Interviewer: The target is a DUF3168 domain-containing protein from a Chloroflexota bacterium, possibly just one domain of it: MAKVSSTVVAKDISVEVELRLPDADSTAEIVLNQALDFCAQKMELAGRQAVADRLREGDSDAYKYCHYSVGKHIADSLGALDRNVRAVYIADYDATPEDLCFGQGAPTSPIHLIVWVERKTRALDSLVEALDRALVKRYADIAGLDRLAYLLDVQVVDDTDVGNRIGYGALLTSLHNRPIKLWER

The starting minibinder is: SLSTVLMMLPDVRRQQKIIKAEMRERAEAGEDGEDAAEANAKGEAMLKILDPEYQPLLQVLTIVANAMQ

In silico complex, binder last:
């Protein structure tokens, strides 16, 4: 009989673990660099350092553009890393500007994401926590913050929540305060 | 109102996250002794208060969002 099963199973497990766990710091670095580049483009600044200077000065628009870009790229990463993810949304519970600029423009204004999954898993919760911790570490340094407890406020909803309109699942199809879809499968 | 509950939910969540982050930071820094134990106990006590506050607000979100569909 051919002995195929044990080697293939070990390889599959190893690949899956490596994709989900080792990349949080790399992902955070890429996401934040992209946010600085996006903000520089939108505000017509010379580069990443000019954006960092605006963040350190408390420039509200710089925070709004950076937070949108972080949200968008985190949404893309979650969709790529977890096949249970059906869609990711961003919400601005105060106001919703149409020019890709979200939040109240302050470091204490988190990025509100709603992640729609087929099934809630501990693995997704761990991935989000790892990404948030990696983002916080780098973002606090870039923006010159003494303390930043978190950047991502992620609410996970499953097919039951969406189908039965429970909690944040109801909000996805609401006529009022509807979140903006950033990514979908 | 929908706007009111959507403002309240993130604020409760923010407080929970700050407490958990402080507890994590103390653990990662290797802080021990009476001061660290007291701070952790106060954090756990506050989470015990905040966790029950969150669920009723989610129920209100469900009710209000469905009433407005």
């Amino acid at each position: 009989m051919a002995k195929v099963s044990s080697t293939v199973v070990a390889k599959d497990i190893s690949v899956e673990v490596e994709l989900r766990l080792p990349d949080a710091d790399s992902t955070a670095e890429i996401v934040l660099n992209q946010a600085l580049d996006f903000c520089a483009q939108k505000m017509e600044l010379a580069g990443r350092q000019a954006v960092a200077d605006r963040l350190r000065e408390g420039d509200s628009d710089a925070y709004k553009y950076c937070h949108y870009s972080v949200g968008k790229h985190i949404a893309d990463s979650l969709g790529a890393l977890d096949r249970n993810v059906r869609a990711v949304y961003i919400a601005d519970y105060d106001a919703t500007p149409e020019d890709l600029c979200f939040g109240q423009g302050a470091p204490t204004s988190p990025i509100h994401l709603i992640v729609w999954v087929e099934r809630k898993t501990r693995a997704l919760d761990s991935l989000v926590e790892a990404l948030d911790r990696a983002l916080v570490k780098r973002y606090a340094d870039i923006a010159g913050l003494d303390r930043l407890a978190y950047l991502l406020d992620v609410q996970v909803v499953d097919d039951t929540d969406v189908g039965n309109r429970i909690g944040y699942g109801a909000l996805l199809t609401s006529l009022h305060n509807r979140p903006i879809k950033l990514w979908e499968r | 109102s929908l706007s009111t509950v959507l403002m309240m939910l993130p604020d409760v969540r923010r407080q929970q996250k700050i407490i958990k982050a402080e507890m994590r930071e103390r653990a990662e820094a290797g802080e021990d002794g009476e001061d660290a134990a007291e701070a952790n106990a106060k954090g756990e006590a506050m989470l015990k208060i905040l966790d029950p506050e969150y669920q009723p607000l989610l129920q209100v979100l469900t009710i209000v969002a469905n009433a407005m569909q």

Designer: Every structure and outcome here is a model's prediction, with no binding measurements behind it.

Interviewer: The first step is L9A+L61F. The binder's Leu9, in helix 1, and Leu61, in helix 2, both rest against the target's Tyr168, and Leu61 also meets Gly167. What happens?

Designer: Predicted affinity is far lower, and the model cannot place the binder reliably. Alanine may leave a gap beside the tyrosine, or phenylalanine may crowd it. The starting sequence remains the working design.

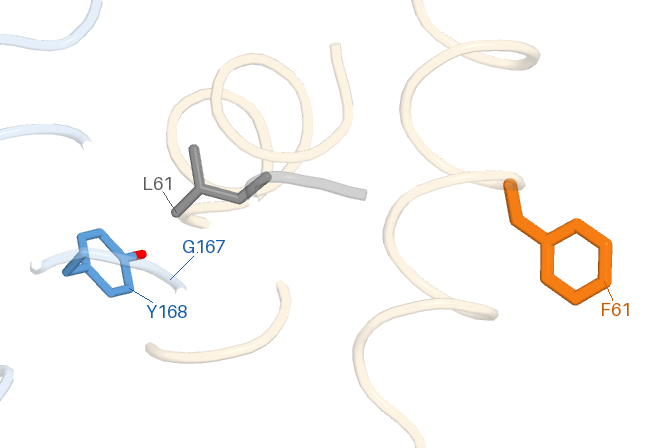
L61F near target Gly167 and Tyr168, with the variant laid onto the earlier design's pose, the old side chain gray, the new one orange and target residues blue. Here and below, any dashes link polar atoms that lie close in one sampled model; the text counts only contacts that most of the models share.

Interviewer: What about L6I+R14F in helix 1? Leu6 sits against the target's Tyr93, Leu171 and Asn177, and Arg14 lies along its Tyr150.

Designer: The pair is predicted to be very harmful, leaving the binder's position uncertain. Isoleucine branches closer to the backbone than leucine, and phenylalanine lacks arginine's flexibility and charge, so either could spoil the fit.

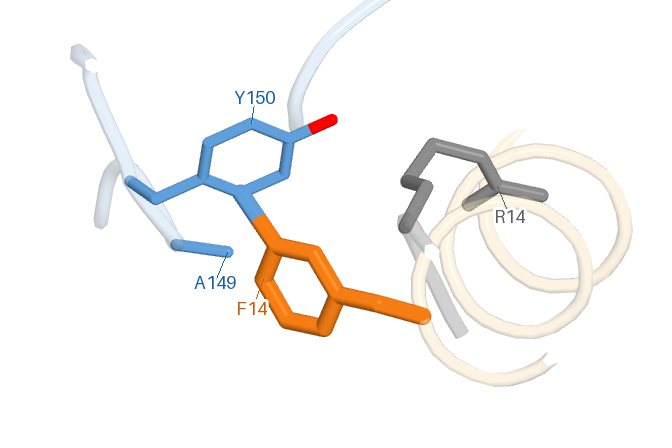
R14F beside target Ala149 and Tyr150.

Interviewer: Next is E25P+L61Y. Glu25, in helix 1, forms a salt bridge with the target's Arg147, and Leu61 covers its Gly167 and Tyr168.

Designer: By the model, this variant is much less likely to bind, and no dependable complex emerges. Proline cannot keep the salt bridge and tends to disrupt helices, which could explain the result even without the added bulk at 61.

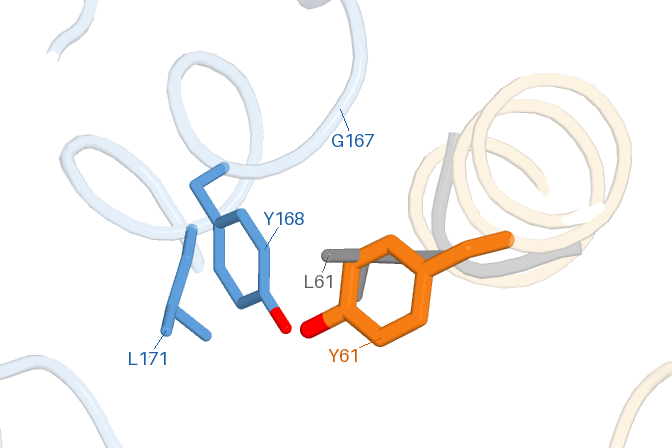
L61Y with target Gly167, Tyr168 and Leu171.

Interviewer: E53Q+Q55K changes Glu53 and Gln55 in helix 2, neither of which keeps in contact with the target.

Designer: Predicted affinity is higher, and this becomes the working design. The new residues make no lasting contact either, and the binder's Arg13 loses its hydrogen bond to the backbone of target Val154, so the contacts don't explain the gain. Removing a negative charge and adding a positive one may act indirectly.

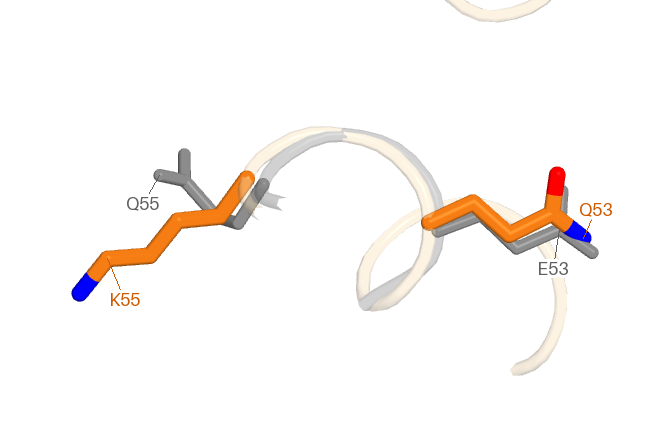
E53Q+Q55K, with no target residue close enough to be drawn.

Interviewer: And R14M+Q69E? Arg14 leans on the target's Tyr150, while Gln69, at the binder's very end, leans on its Arg165.

Designer: These mutations are predicted to do serious harm. Met14 keeps the tyrosine contact, and Glu69 gains a salt bridge to Arg165 and hydrogen bonds to target Ser174 and the Leu175 backbone. But the binder's Leu2, Leu6 and Ala21 lose touch with target His176, Asn177 and Ala149, respectively. Poorer seating of helix 1 may outweigh the new bonds.

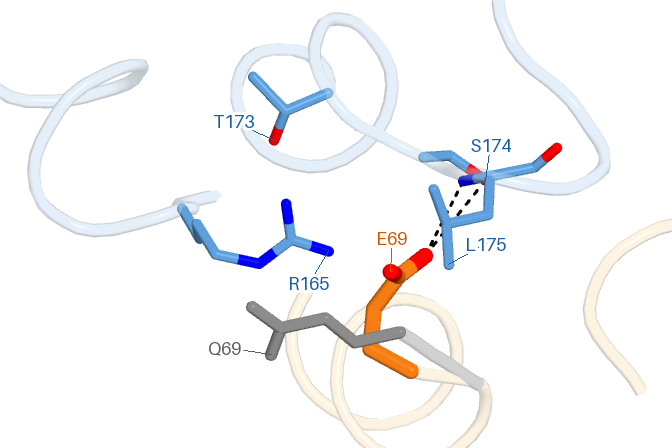
Q69E among target Arg165, Thr173, Ser174 and Leu175.

Interviewer: L6Q+Q69W replaces the leucine touching target Tyr93, Leu171 and Asn177, and the glutamine beside target Arg165.

Designer: Binding is far less likely, by the model, which finds no convincing arrangement. A polar amide probably suits Leu6's largely nonpolar surroundings poorly, though the bulky terminal tryptophan may contribute.

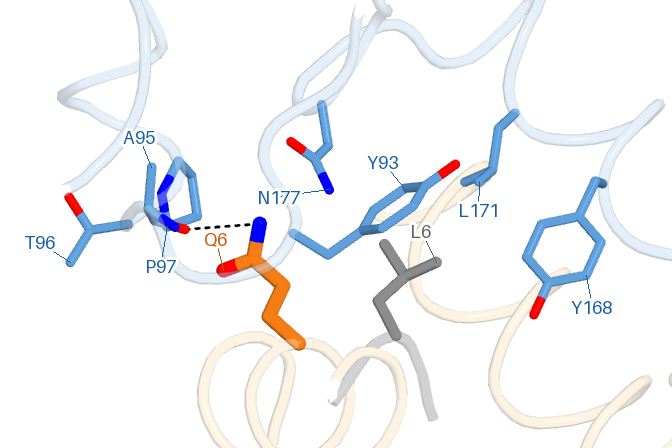
L6Q with surrounding target residues, including Tyr93, Tyr168, Leu171 and Asn177.

Interviewer: In helix 2, Tyr54 hydrogen-bonds to the target's Gln155, and Thr62 to the backbone of its Gly167. How does Y54F+T62V fare?

Designer: Predicted affinity falls sharply, and the binding geometry is unresolved. Each mutation takes away a hydroxyl while roughly preserving shape. That suggests at least one of those hydrogen bonds matters, without saying which.

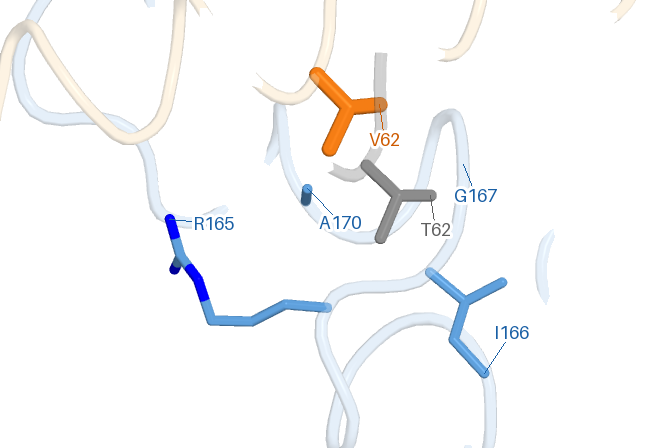
T62V near target Arg165, Ile166, Gly167 and Ala170.

Interviewer: Then comes R14I+E28Y. Arg14 contacts the target's Tyr150, and Glu28, further along helix 1, forms a salt bridge with its Arg133.

Designer: The predicted effect is strongly harmful. Ile14 still reaches Tyr150, but Tyr28 has no stable partner. The binder's Pro10 and Ala65 pick up target Asp153 and Ala170, while its Leu2, Lys17 and Ala21 let go of His176, Tyr150 and Ala149. Losing the salt bridge or the arginine may shift the helix.

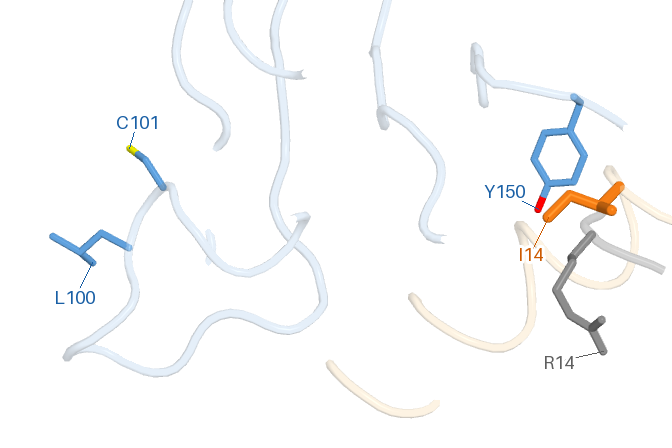
R14I near target Leu100, Cys101 and Tyr150.

Interviewer: What of S3N+R13Q? In helix 1, Ser3 only grazes the target's Asn177, and Arg13 now just brushes its Asp153 and Gln155.

Designer: The model makes this variant much less likely to bind. Asn3 hydrogen-bonds to Asn177, Gln13 to Gln155, and the binder's Lys17 to the target's Leu152 backbone. However, binder Pro10 and Ala21 part from target Tyr93 and Ala149. Exposed hydrogen bonds compete with water, so they may not repay the lost packing.

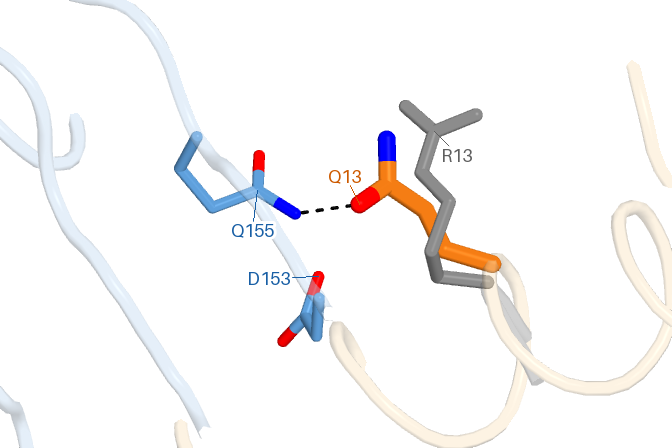
R13Q beside target Asp153 and Gln155.

Interviewer: E28M+L58F alters the glutamate paired with target Arg133 and a helix 2 leucine resting on target Tyr168.

Designer: Affinity is predicted to be much lower, with no trustworthy placement of the binder. Methionine cannot form the salt bridge, and phenylalanine may be too large beside Tyr168. Both replacements of Glu28 remove its charge, but neither comes alone.

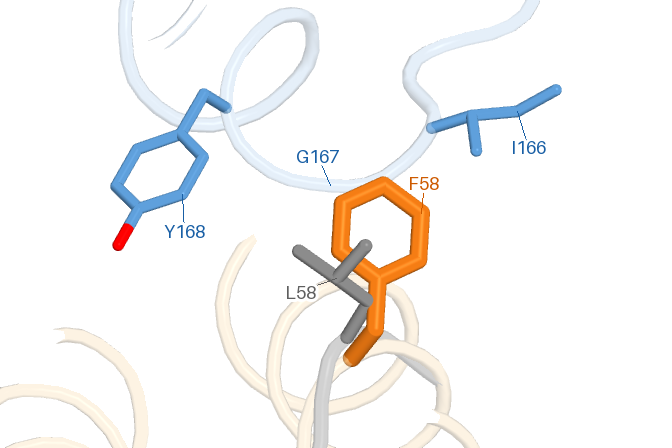
L58F near target Ile166, Gly167 and Tyr168.

Interviewer: How about L6V+D11E? Leu6 spans the target's Tyr93, Leu171 and Asn177, whereas the binder's Asp11 has no regular partner.

Designer: Together they are predicted to be highly harmful. Val6 reaches only Tyr93, Glu11 stays unengaged, and the binder's Leu2 loses Asn177. Valine seems too short here. Alongside the isoleucine and glutamine variants, this suggests the site prefers leucine's particular shape and nonpolar character.

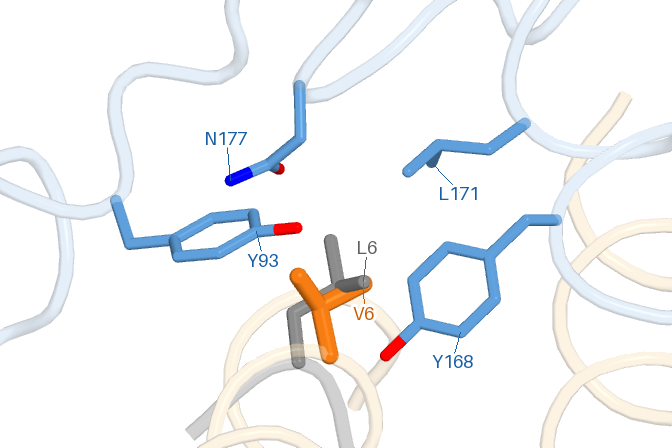
L6V with target Tyr93, Tyr168, Leu171 and Asn177.

Interviewer: The next step is L9I+N66E. Leu9 touches target Tyr168, and Asn66, late in helix 2, hydrogen-bonds to both the backbone and side chain of target Arg165.

Designer: Predicted affinity drops a long way. Ile9 retains Tyr168, but Glu66 only skims target Asn164 and Arg165, and the binder's Leu2 and Ala21 lose His176 and Ala149. Asparagine can both donate and accept hydrogen bonds, whereas charged glutamate only accepts, which may account for part of the loss.

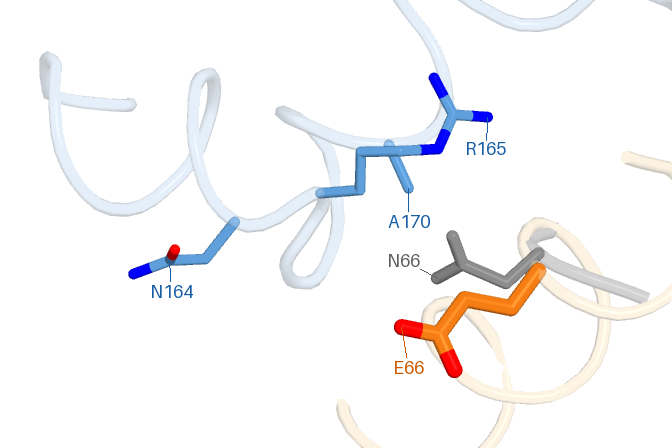
N66E near target Asn164, Arg165 and Ala170.

Interviewer: L9R+Y54N changes that same leucine against target Tyr168, plus the tyrosine bonded to target Gln155.

Designer: By the model, binding becomes far less likely, and the complex is poorly defined. Arginine brings a charge into a nonpolar cluster, while asparagine gives up the ring at 54. Either could be costly.

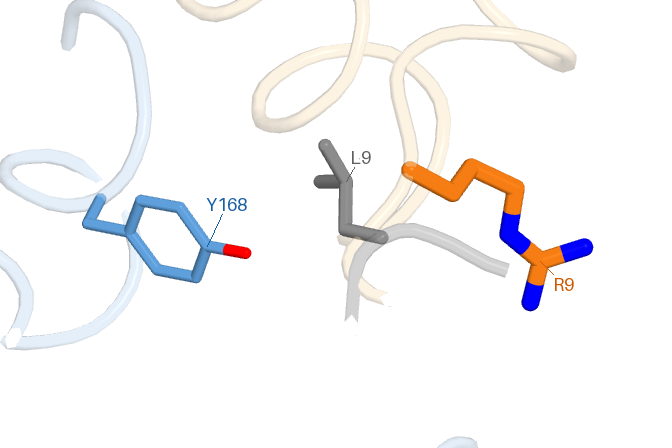
L9R beside target Tyr168.

Interviewer: What does S3W+M7L do? Ser3 lightly touches the target's Asn177, and Met7, a helical turn later, has no consistent contact.

Designer: It is predicted to be harmful, though less severely than the previous step. Trp3 lies against target Thr96 and Asn177, and Leu7 also reaches Thr96. These added contacts don't explain the decline.

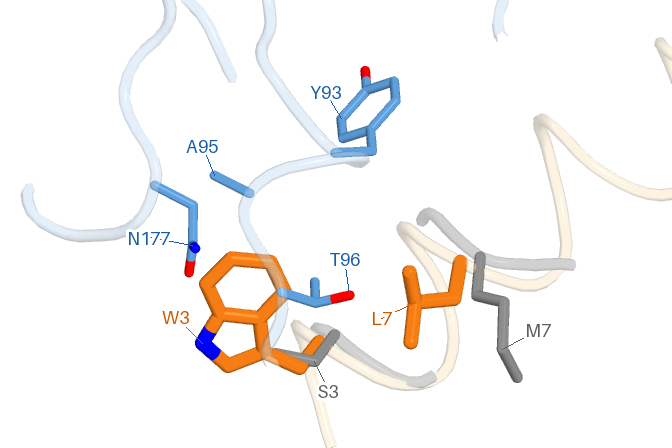
S3W+M7L near target Tyr93, Ala95, Thr96 and Asn177.

Interviewer: Now R24Y+M68L. Arg24, in helix 1, sits against the target's Arg133 despite their like charges, and Met68, ending helix 2, rests on its His176.

Designer: Predicted affinity is lower. Tyr24 stays against Arg133 without the repulsion, but the binder's Glu28 loses its salt bridge to that residue, and the shorter Leu68 scarcely reaches His176. Those losses may exceed any electrostatic relief.

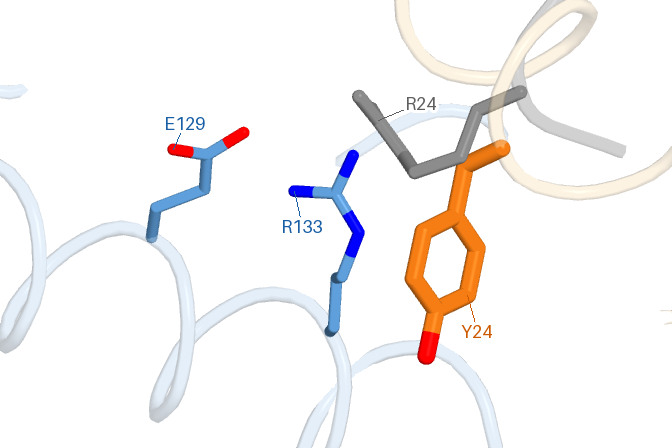
R24Y near target Glu129 and Arg133.

Interviewer: And P10V+Y54F? Pro10, within helix 1, contacts the target's Tyr93 and His112, and Tyr54 hydrogen-bonds to its Gln155.

Designer: This variant is more likely to bind, by the model, and takes over as the working design. Val10 keeps both contacts, Phe54 only brushes target Gln155 and Tyr168, and the binder's Lys17 gains a hydrogen bond to the target's Leu152 backbone. Valine restores the backbone NH that proline lacks, perhaps steadying the helix, though neither mutation is isolated. Tyr54's hydroxyl looks dispensable here, which casts suspicion on T62V in the earlier Y54F+T62V step.

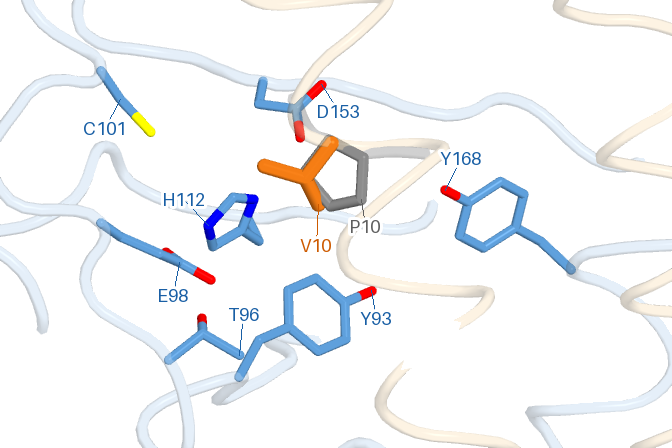
P10V among target residues including Tyr93, His112, Asp153 and Tyr168.

Interviewer: L2Q+S3T sits at the start of helix 1. Leu2 nestles against target Leu171, His176 and Asn177, and Ser3 grazes Asn177.

Designer: The pair is predicted to be harmless, with no clear benefit, so the working design stands. Gln2 hydrogen-bonds to target Ser174, Asn177 and the His176 backbone, and Thr3 to Asn177. At this fairly polar edge, hydrogen bonds can apparently substitute for leucine's packing.

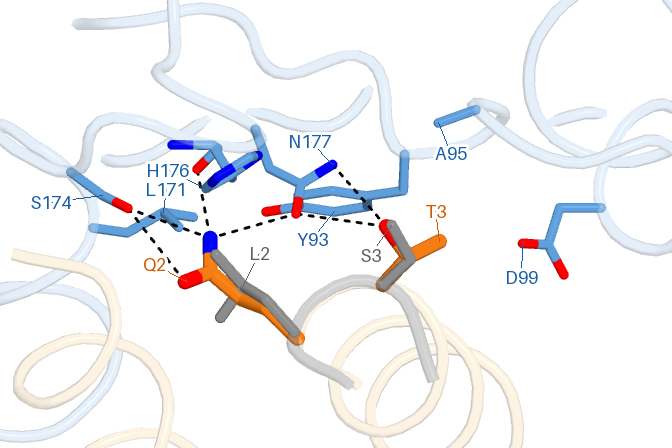
L2Q+S3T near target residues including Leu171, Ser174, His176 and Asn177.

Interviewer: What about L61W+N66E? Leu61 lies over the target's Gly167 and Tyr168, and Asn66 hydrogen-bonds to its Arg165.

Designer: Predicted affinity is far lower. Trp61 contacts target Gly167 and Leu171 and hydrogen-bonds to the Gly167 backbone, which binder Leu58 now approaches too. Glu66 forms a salt bridge with Arg165. Yet positions 9 and 61 both lose Tyr168, Leu2 loses Asn177, and Gln69 loses a hydrogen bond to Arg165. The large ring may disturb the packing around Tyr168, consistent with the other aromatics at 61, although N66E also appears in another poor variant.

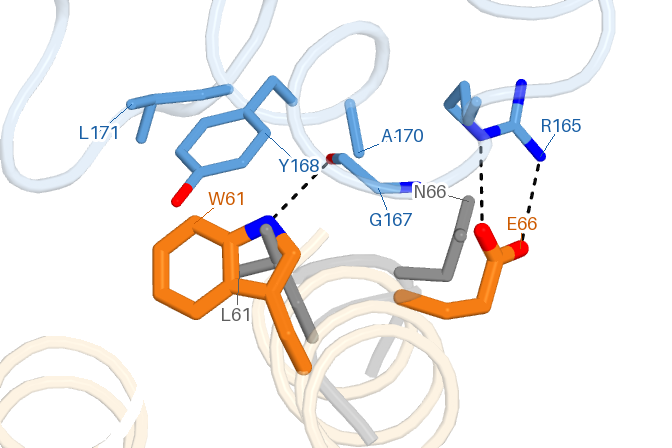
L61W+N66E with target Arg165, Gly167, Tyr168, Ala170 and Leu171.

Interviewer: Which design comes out best overall?

Designer: The one carrying P10V+E53Q+Y54F+Q55K. Its predicted affinity is far higher than the start's, and the model is confident of its interface. Its sequence is: SLSTVLMMLVDVRRQQKIIKAEMRERAEAGEDGEDAAEANAKGEAMLKILDPQFKPLLQVLTIVANAMQ

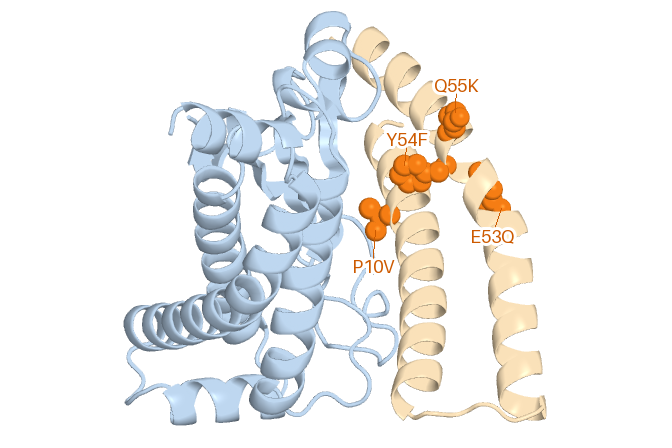
The whole final complex, with the target pale blue, the binder pale orange and side chains that differ from the start as orange spheres.

Interviewer: So what does this target want from a binder?

Designer: The predictions favor a closely fitted nonpolar core. Binder leucines at 9, 58 and 61 gather around target Tyr168, Leu6 meets Tyr93 and Leu171, and Val10 meets Tyr93 and His112. Met7 adds contact with Tyr93, and Met68 with His176.

Around that core, they favor long, positively charged side chains at 14 and 17 along target Tyr150, and glutamates at 25 and 28 facing Arg147 and Arg133. Thr62 offers a hydroxyl to the target's Gly167 backbone, while the neutral amides of Asn66 and Gln69 engage Arg165. Position 2 accepts leucine or, alongside Thr3, glutamine, and position 54 can take phenylalanine.

They disfavor aromatics at 58 and 61, shorter, beta-branched or polar replacements at 6 and 9, proline within helix 1, and new polar bonds gained at the expense of packing. Because every step pairs mutations, these preferences for individual positions remain inferences.